Designing a minibinder against a MaoC-like domain-containing protein

The surface covered by the binder combined helices, loops and a strand edge with backbone groups free to pair. It belonged to the target, a MaoC-like domain-containing protein from Actinomycetota. All structures and outcomes here were computed predictions, not laboratory measurements.

Target sequence: MPSLVKHCTMTSMVAYAGATWDWHRIHYENEYVKARGIDYPVVDGQVFGAYAVQAIQDWLGSKAFVSSLDFRFTQLVYANEIVRCDGEIIKVSDEGLSIDMKVAVIDSTGNIIRVVVEPMSAIVLWQD

Starting binder, 81 residues: MSFRNNNSFAWALVLAFIGRFIDSGDIKRMRVFARRVDDDDDGREVYVFEVEFEDEDDDDVRTLYIVLIVEGDRVDIRPVR

Predicted structure:
């Protein structure tokens, strides 16, 4: 699976707060997070599910229907960090694919700093 | 625009929509199941999403059911009880 790379800018995090109508201050307000011992605003974690499905559909196109996604949040992603969604096929059947995935924060050279979503498992069903 | 050709947009909408019902900072794991429901109306696509959440502090699982209805350029998304 080709990797999907996303830059989690403050602009994108505010836009996502509008889409979710989730205005929890932890996602956009510097003074709020600092008062709680957190250095920067925190990315809203369900967006990583959307990144995983995007990565699959960019790769496989309209024939691929993601029928399930199961994922565990292990660490936070902060404003202006860059994440990469990676995946590997672990099972092939006539009906579709099973894919093991992860989301990790990467540095400017593409090295993994930390894994933030793992395990992450997707089931793809073929559709006409 | 047809969501049959854009599964990732449907998932993105549903995952954004659930933000109204949960604080993702309190969730350790999410399981989402999606299926297309065949409808007699050829211009209409119906998707059912089952969203399961495990809280950071306990083993209880909360479940939401969300229906996404797509007809031409129109999208309707609603929770189901």
């Amino acid at each position: 699976m080709p990797s999907l790379v996303k830059h989690c800018t403050m602009t994108s995090m505010v836009a996502y707060a509008g889409a979710t109508w989730d205005w929890h201050r932890i996602h956009y307000e510097n003074e709020y997070v600092k008062a709680r011992g957190i250095d920067y605003p925190v990315v809203d974690g369900q967006v990583f599910g959307a990144y995983a499905v995007q990565a699959i559909q960019d790769w496989l196109g309209s024939k691929a229907f993601v029928s399930s996604l199961d994922f565990r949040f292990t660490q936070l992603v902060y404003a202006n960090e860059i994440v990469r969604c990676d995946g590997e096929i672990i099972k092939v059947s006539d009906e579709g694919l099973s894919i093991d995935m992860k989301v990790a924060v990467i540095d400017s050279t593409g090295n993994i700093i930390r894994v933030v979503v793992e395990p992450m498992s997707a089931i793809v069903l073929w559709q006409d | 625009m047809s969501f049959r050709n854009n599964n990732s947009f449907a998932w993105a909408l549903v995952l954004a929509f659930i933000g109204r019902f949960i604080d993702s900072g309190d969730i350790k794991r999410m399981r989402v199941f999606a299926r297309r429901v065949d409808d007699d109306d050829d211009g209409r696509e119906v998707y059912v999403f089952e969203v399961e959440f495990e809280d950071e502090d306990d083993d209880d699982v909360r479940t939401l059911y969300i229906v996404l209805i797509v007809e031409g350029d129109r999208v309707d998304i609603r929770p189901v009880r």

The binder laid its first helix across target residues including A19, A50 and V53, and paired its first strand with the target's S67 to F73. Each mutant was built on, and compared with, the best design so far, called the baseline.

1. Swapping R20->F in the binder's helix and R29->Y in its first strand was likely a setback. F20 lay against target W21, as the arginine had. Y29 touched target D70 and R72 but, being uncharged, gave up the salt bridge to D70, a plausible cost.

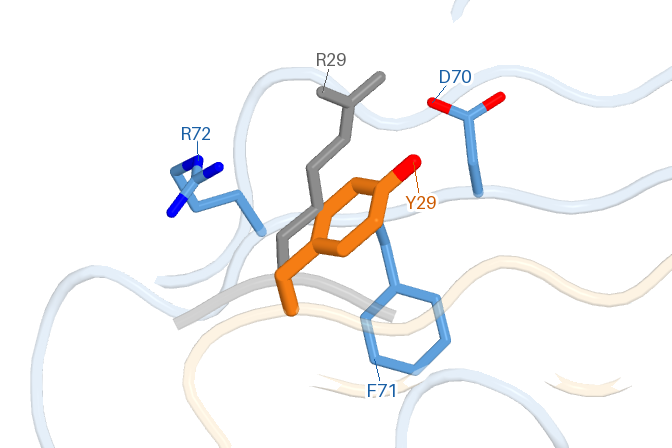
R29->Y beside target D70 and R72, with the old side chain gray, the new one orange and target residues blue. In every panel, a dashed line is a polar contact in that particular model; the text counts only contacts that most of the models share.

2. The mutant with A16->Q in the helix and I22->R in the following loop was predicted to bind far more weakly than the baseline. The larger Q16 traded target A19 for Y16. R22 gained a salt bridge to target D44, but binder S24 lost its hydrogen bonds to D44 and G45.

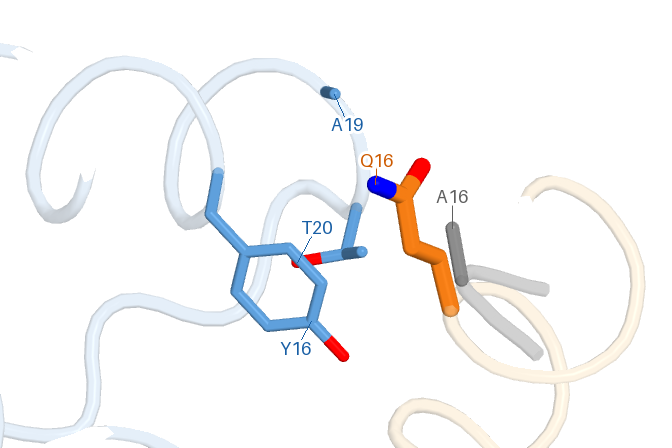
A16->Q with target Y16, A19 and T20.

3. For A16->R in the helix, S24->A in the loop and F33->I in the strand, computed affinity was much lower. R16 lost target A19, A24 lacked serine's hydrogen-bonding hydroxyl, and I33 left target S68. The binder shifted, its K28 pairing with target F71 instead of F73. Both enlargements of A16 had now fared badly, hinting at limited room.

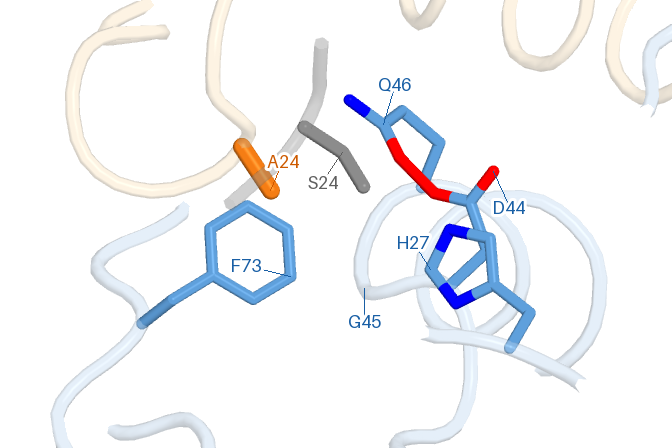
S24->A with target D44, G45, Q46 and F73.

4. With S8->A and W11->Y in the helix and I27->L in the loop, predicted affinity appeared higher. A8 added target Q54 to its contacts with V53 and Q57, and alanine generally favors helices. Y11 lost target S68 but still covered the hydrophobic V53, V66 and L69 and hydrogen-bonded to the V66 backbone. L27 stayed on target F73. No swap could be credited alone, and all three entered the baseline.

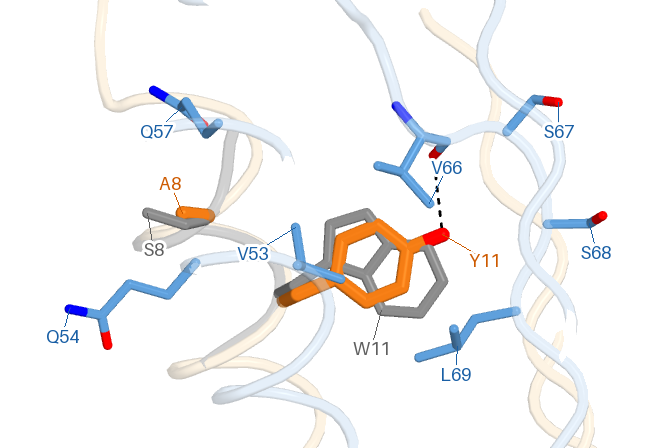
W11->Y and S8->A with target V53, Q54, Q57, V66 and L69.

5. R4->Q in the opening loop, with A8->F and L15->F in the helix, was likely a large setback. Residue 4 only grazed target S62 either way, and F15 kept target G49 and A50. F8 and its neighbor N7 both lost backbone hydrogen bonds to target Q57, suggesting that the bulky rings kept the helix from seating closely.

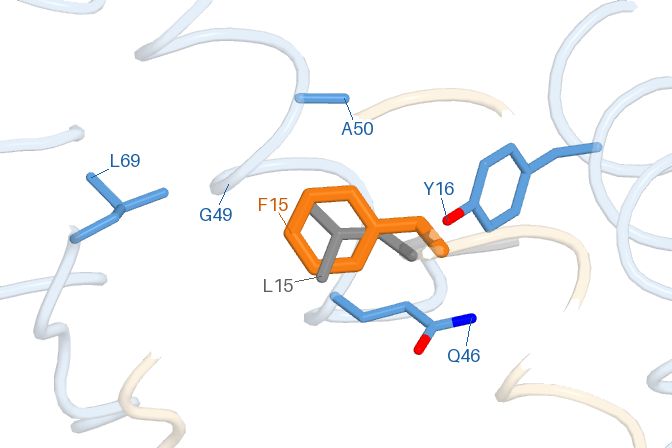
L15->F with target Q46, G49 and A50.

6. Binding of the mutant with L15->S in the helix and S24->K in the loop was modelled as far weaker. K24 formed salt bridges with target D22 and D44, but little S15 no longer reached target G49 and A50, and binder Y11 lost target L69. The lost hydrophobic packing may have outweighed the new charge pairs.

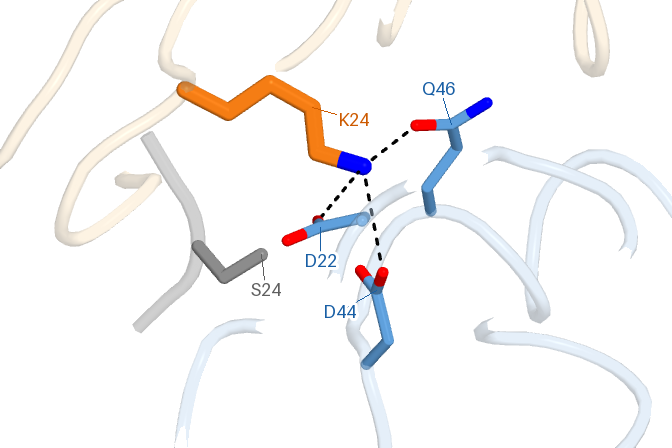
S24->K with target D22, D44 and Q46, the old binder overlaid on the new pose.

7. N5->D in the opening loop, with N7->D and A12->K in the helix, gave much lower computed affinity. K12 settled against target A50, but residues 5 and 7 lost their hydrogen bonds to target Q57. D7 also lost the bond to the target's V66 backbone, probably because aspartate lacks asparagine's amide donor.

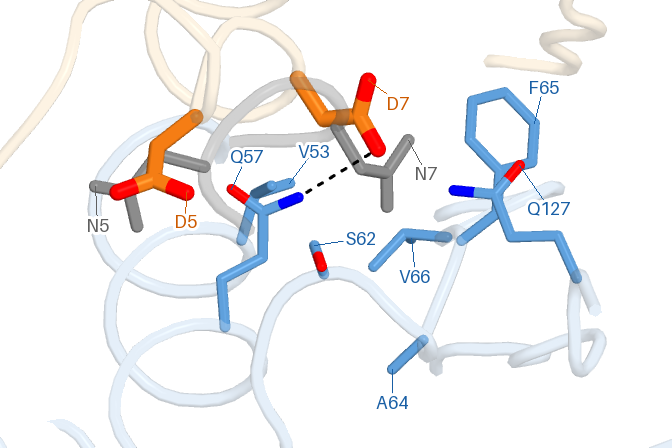
N7->D and N5->D with target Q57, F65 and V66.

8. After the helix swaps N7->R and R20->W, predicted affinity seemed far lower. W20 kept target T20 and W21 and added a hydrogen bond to the T20 backbone. R7, however, lost asparagine's hold on target Q57, F65 and V66. Arginine can donate hydrogen bonds, but was perhaps too long for this spot.

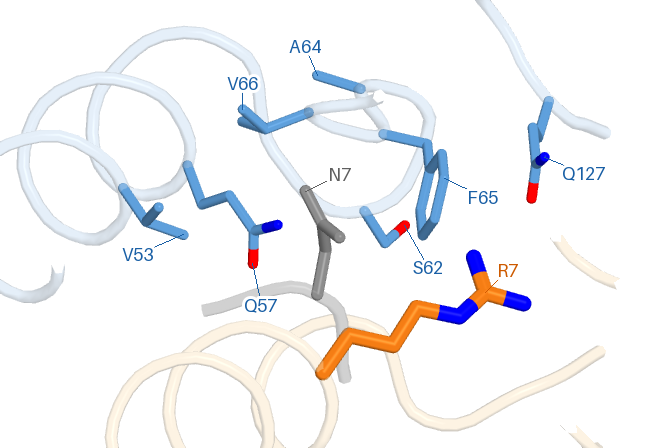
N7->R with target Q57, F65 and V66.

9. The loop swaps S24->V and L27->Q were likely a wash, so the baseline stood. V24 rested on target H27 in place of serine's hydrogen bonds to D22 and H27, while Q27 kept target F73. Those bonds seemed dispensable, unless the swaps offset each other.

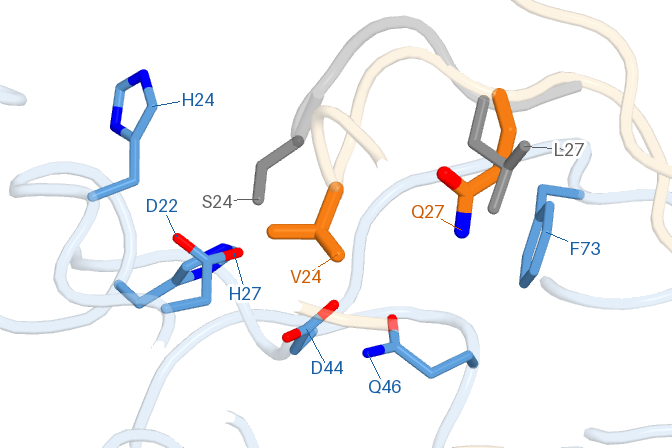
S24->V and L27->Q with target D22, H27 and F73.

10. The mutant with R4->K in the opening loop and F33->L in the strand was predicted to bind much more weakly. Residue 4 lost only a glancing touch on target S62. L33 left target S68, the binder shifted, and its K28 unpaired from target F73. Losing the ring seemed the likelier cause.

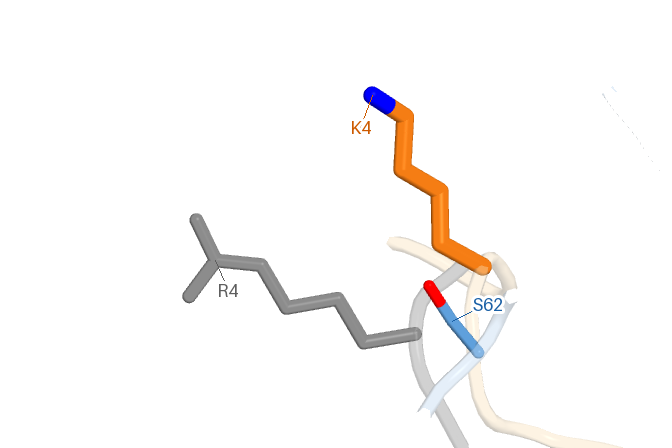
R4->K with target S62, the old binder overlaid on the new pose.

11. For A10->Q in the helix and M30->I in the strand, computed affinity was higher, and both were carried forward. Q10 just brushed target F65. Like methionine, I30 lay against target Q46, F71 and F73 and paired with the F71 backbone, while binder A16 gained target Y16. These modest changes explained little, though isoleucine's preference for strands may have helped.

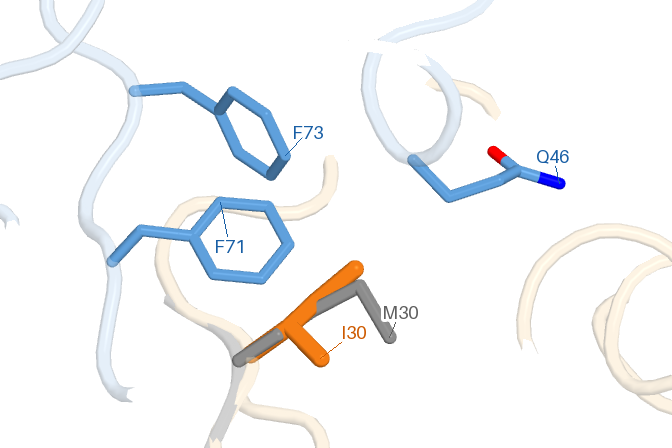
M30->I with target Q46, F71 and F73.

12. With N6->S in the opening loop and F33->L in the strand, predicted affinity appeared far lower. Residue 6 skimmed target Q57 before and after. L33 again missed target S68, and binder K28 again unpaired from target F73, which strengthened the case against leucine here.

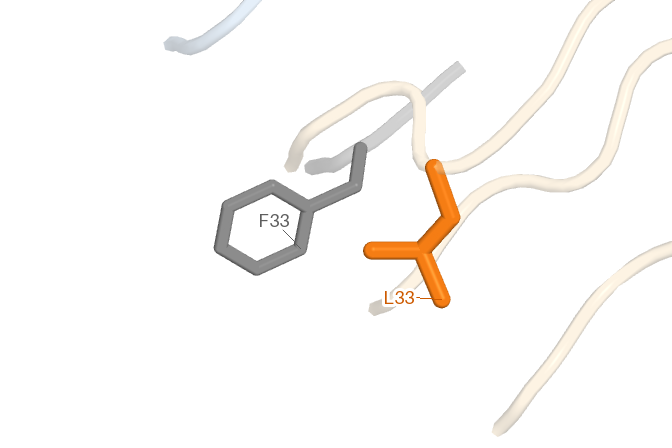
F33->L, with the old binder overlaid on the new pose.

13. The helix swaps N7->I and A12->V were likely a setback. Residue 12 remained at the fringe of target A50. I7 kept target Q57, F65 and V66 and added V53, but its hydrocarbon side chain could not hydrogen-bond to the V66 backbone. All three replacements for N7 had lost that bond.

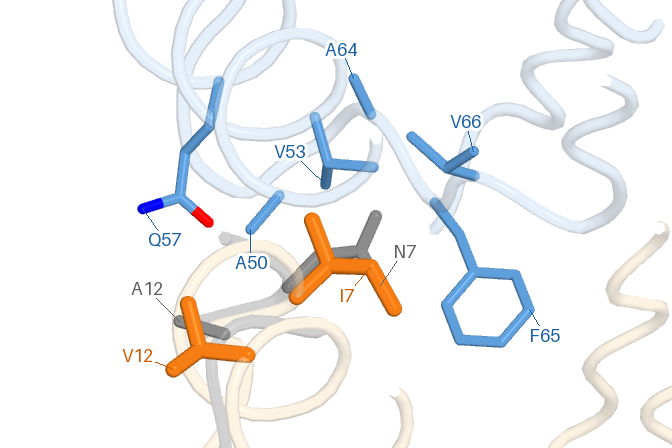
N7->I and A12->V with target A50, V53, Q57, F65 and V66.

14. Binding of the mutant with the loop swaps F3->P and G25->P and the strand swap F33->L was modelled as far weaker. P3 stayed clear of the target and P25 only grazed target Q46, though proline can strain a backbone. L33 once more lost target S68, and binder A16 lost target Y16 and A19.

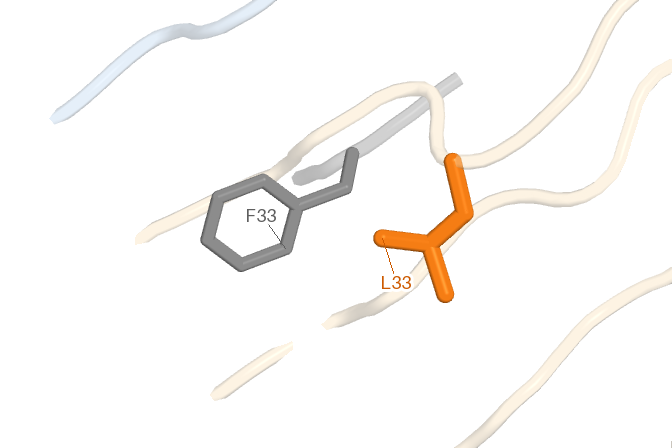
F33->L, with the earlier binder superimposed on the new pose.

15. R31->K in the strand and D42->P in a loop away from the interface left computed affinity similar, and neither was kept. K31 added a salt bridge to target D70, which arginine had merely touched. Binder F33 lost target S68 at no evident cost, so its ring may have mattered more for supporting the binder's structure than for that contact.

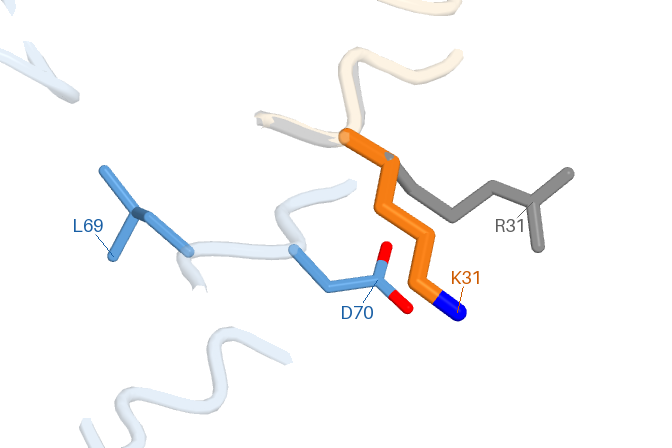
R31->K with target L69 and D70.

16. After the helix swaps Y11->A, L15->S and G19->R, predicted affinity seemed far lower. None of the new residues held a steady target contact, the binder shifted, and its N7 lost its hydrogen bonds to target Q57 and V66. Trimming both large side chains probably removed the helix's hydrophobic anchor.

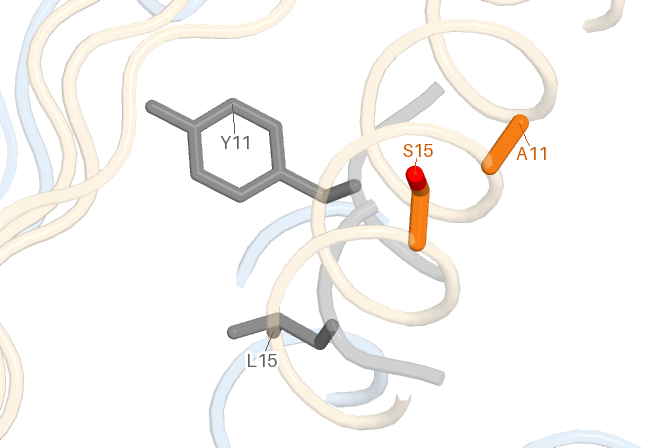
Y11->A and L15->S, with the old binder overlaid on the new pose.

17. N5->L in the opening loop, with A8->N and R20->T in the helix, was likely a setback. L5 lost its faint target contacts. N8 kept its packing but, like F8 earlier, lost the backbone hydrogen bond to target Q57, as did binder N7. The short threonine at 20 scarcely reached target T20 and W21 and lost the hydrogen bonds to A19 and T20.

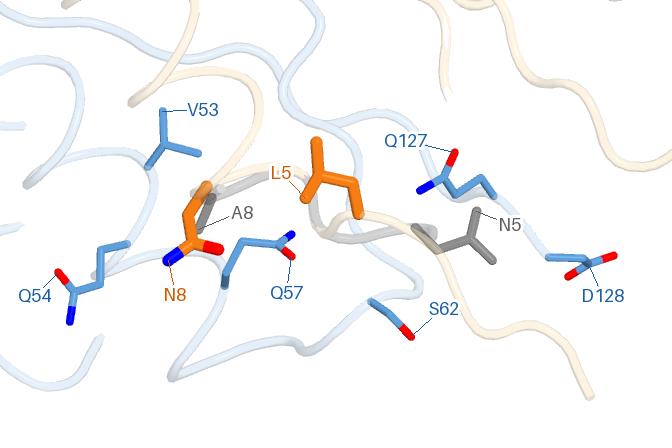
A8->N and N5->L with target V53, Q54, Q57 and S62.

The best design was mutant 11, which carried S8->A, A10->Q, W11->Y, I27->L and M30->I. Its interface was modelled with confidence, and it was predicted to bind better than the starting binder.

Final binder: MSFRNNNAFQYALVLAFIGRFIDSGDLKRIRVFARRVDDDDDGREVYVFEVEFEDEDDDDVRTLYIVLIVEGDRVDIRPVR

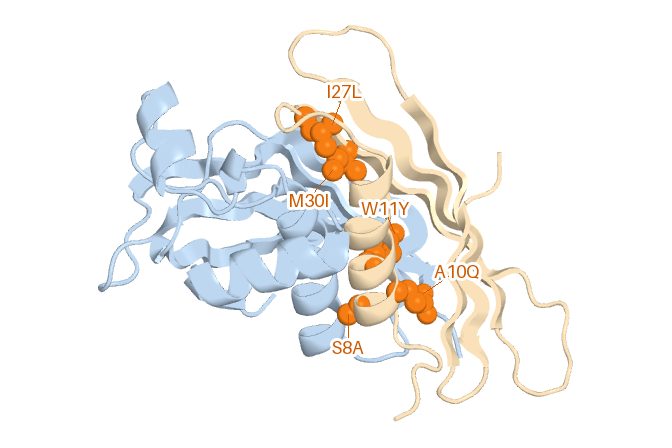
The final complex, target pale blue and binder pale orange, with side chains that differ from the start as orange spheres.

Since swaps always came in groups, lessons about single positions remained inferences. On the binder's helix, the predictions favored asparagine at 7 to bond with the target's V66 backbone, an aromatic at 11 over target V53, V66 and L69, leucine at 15 on target G49 and A50, small residues at 8 and 16, and arginine at 20 against target W21. On its strand, they favored intact backbone pairing with target S67 to F73, arginine at 29 facing target D70, a hydrophobic residue such as isoleucine at 30 on target F71 and F73, and phenylalanine at 33. They argued against enlarging binder residues 8 or 16, trimming 11 or 15, replacing N7 or F33, and counting on new salt bridges to make up for lost packing.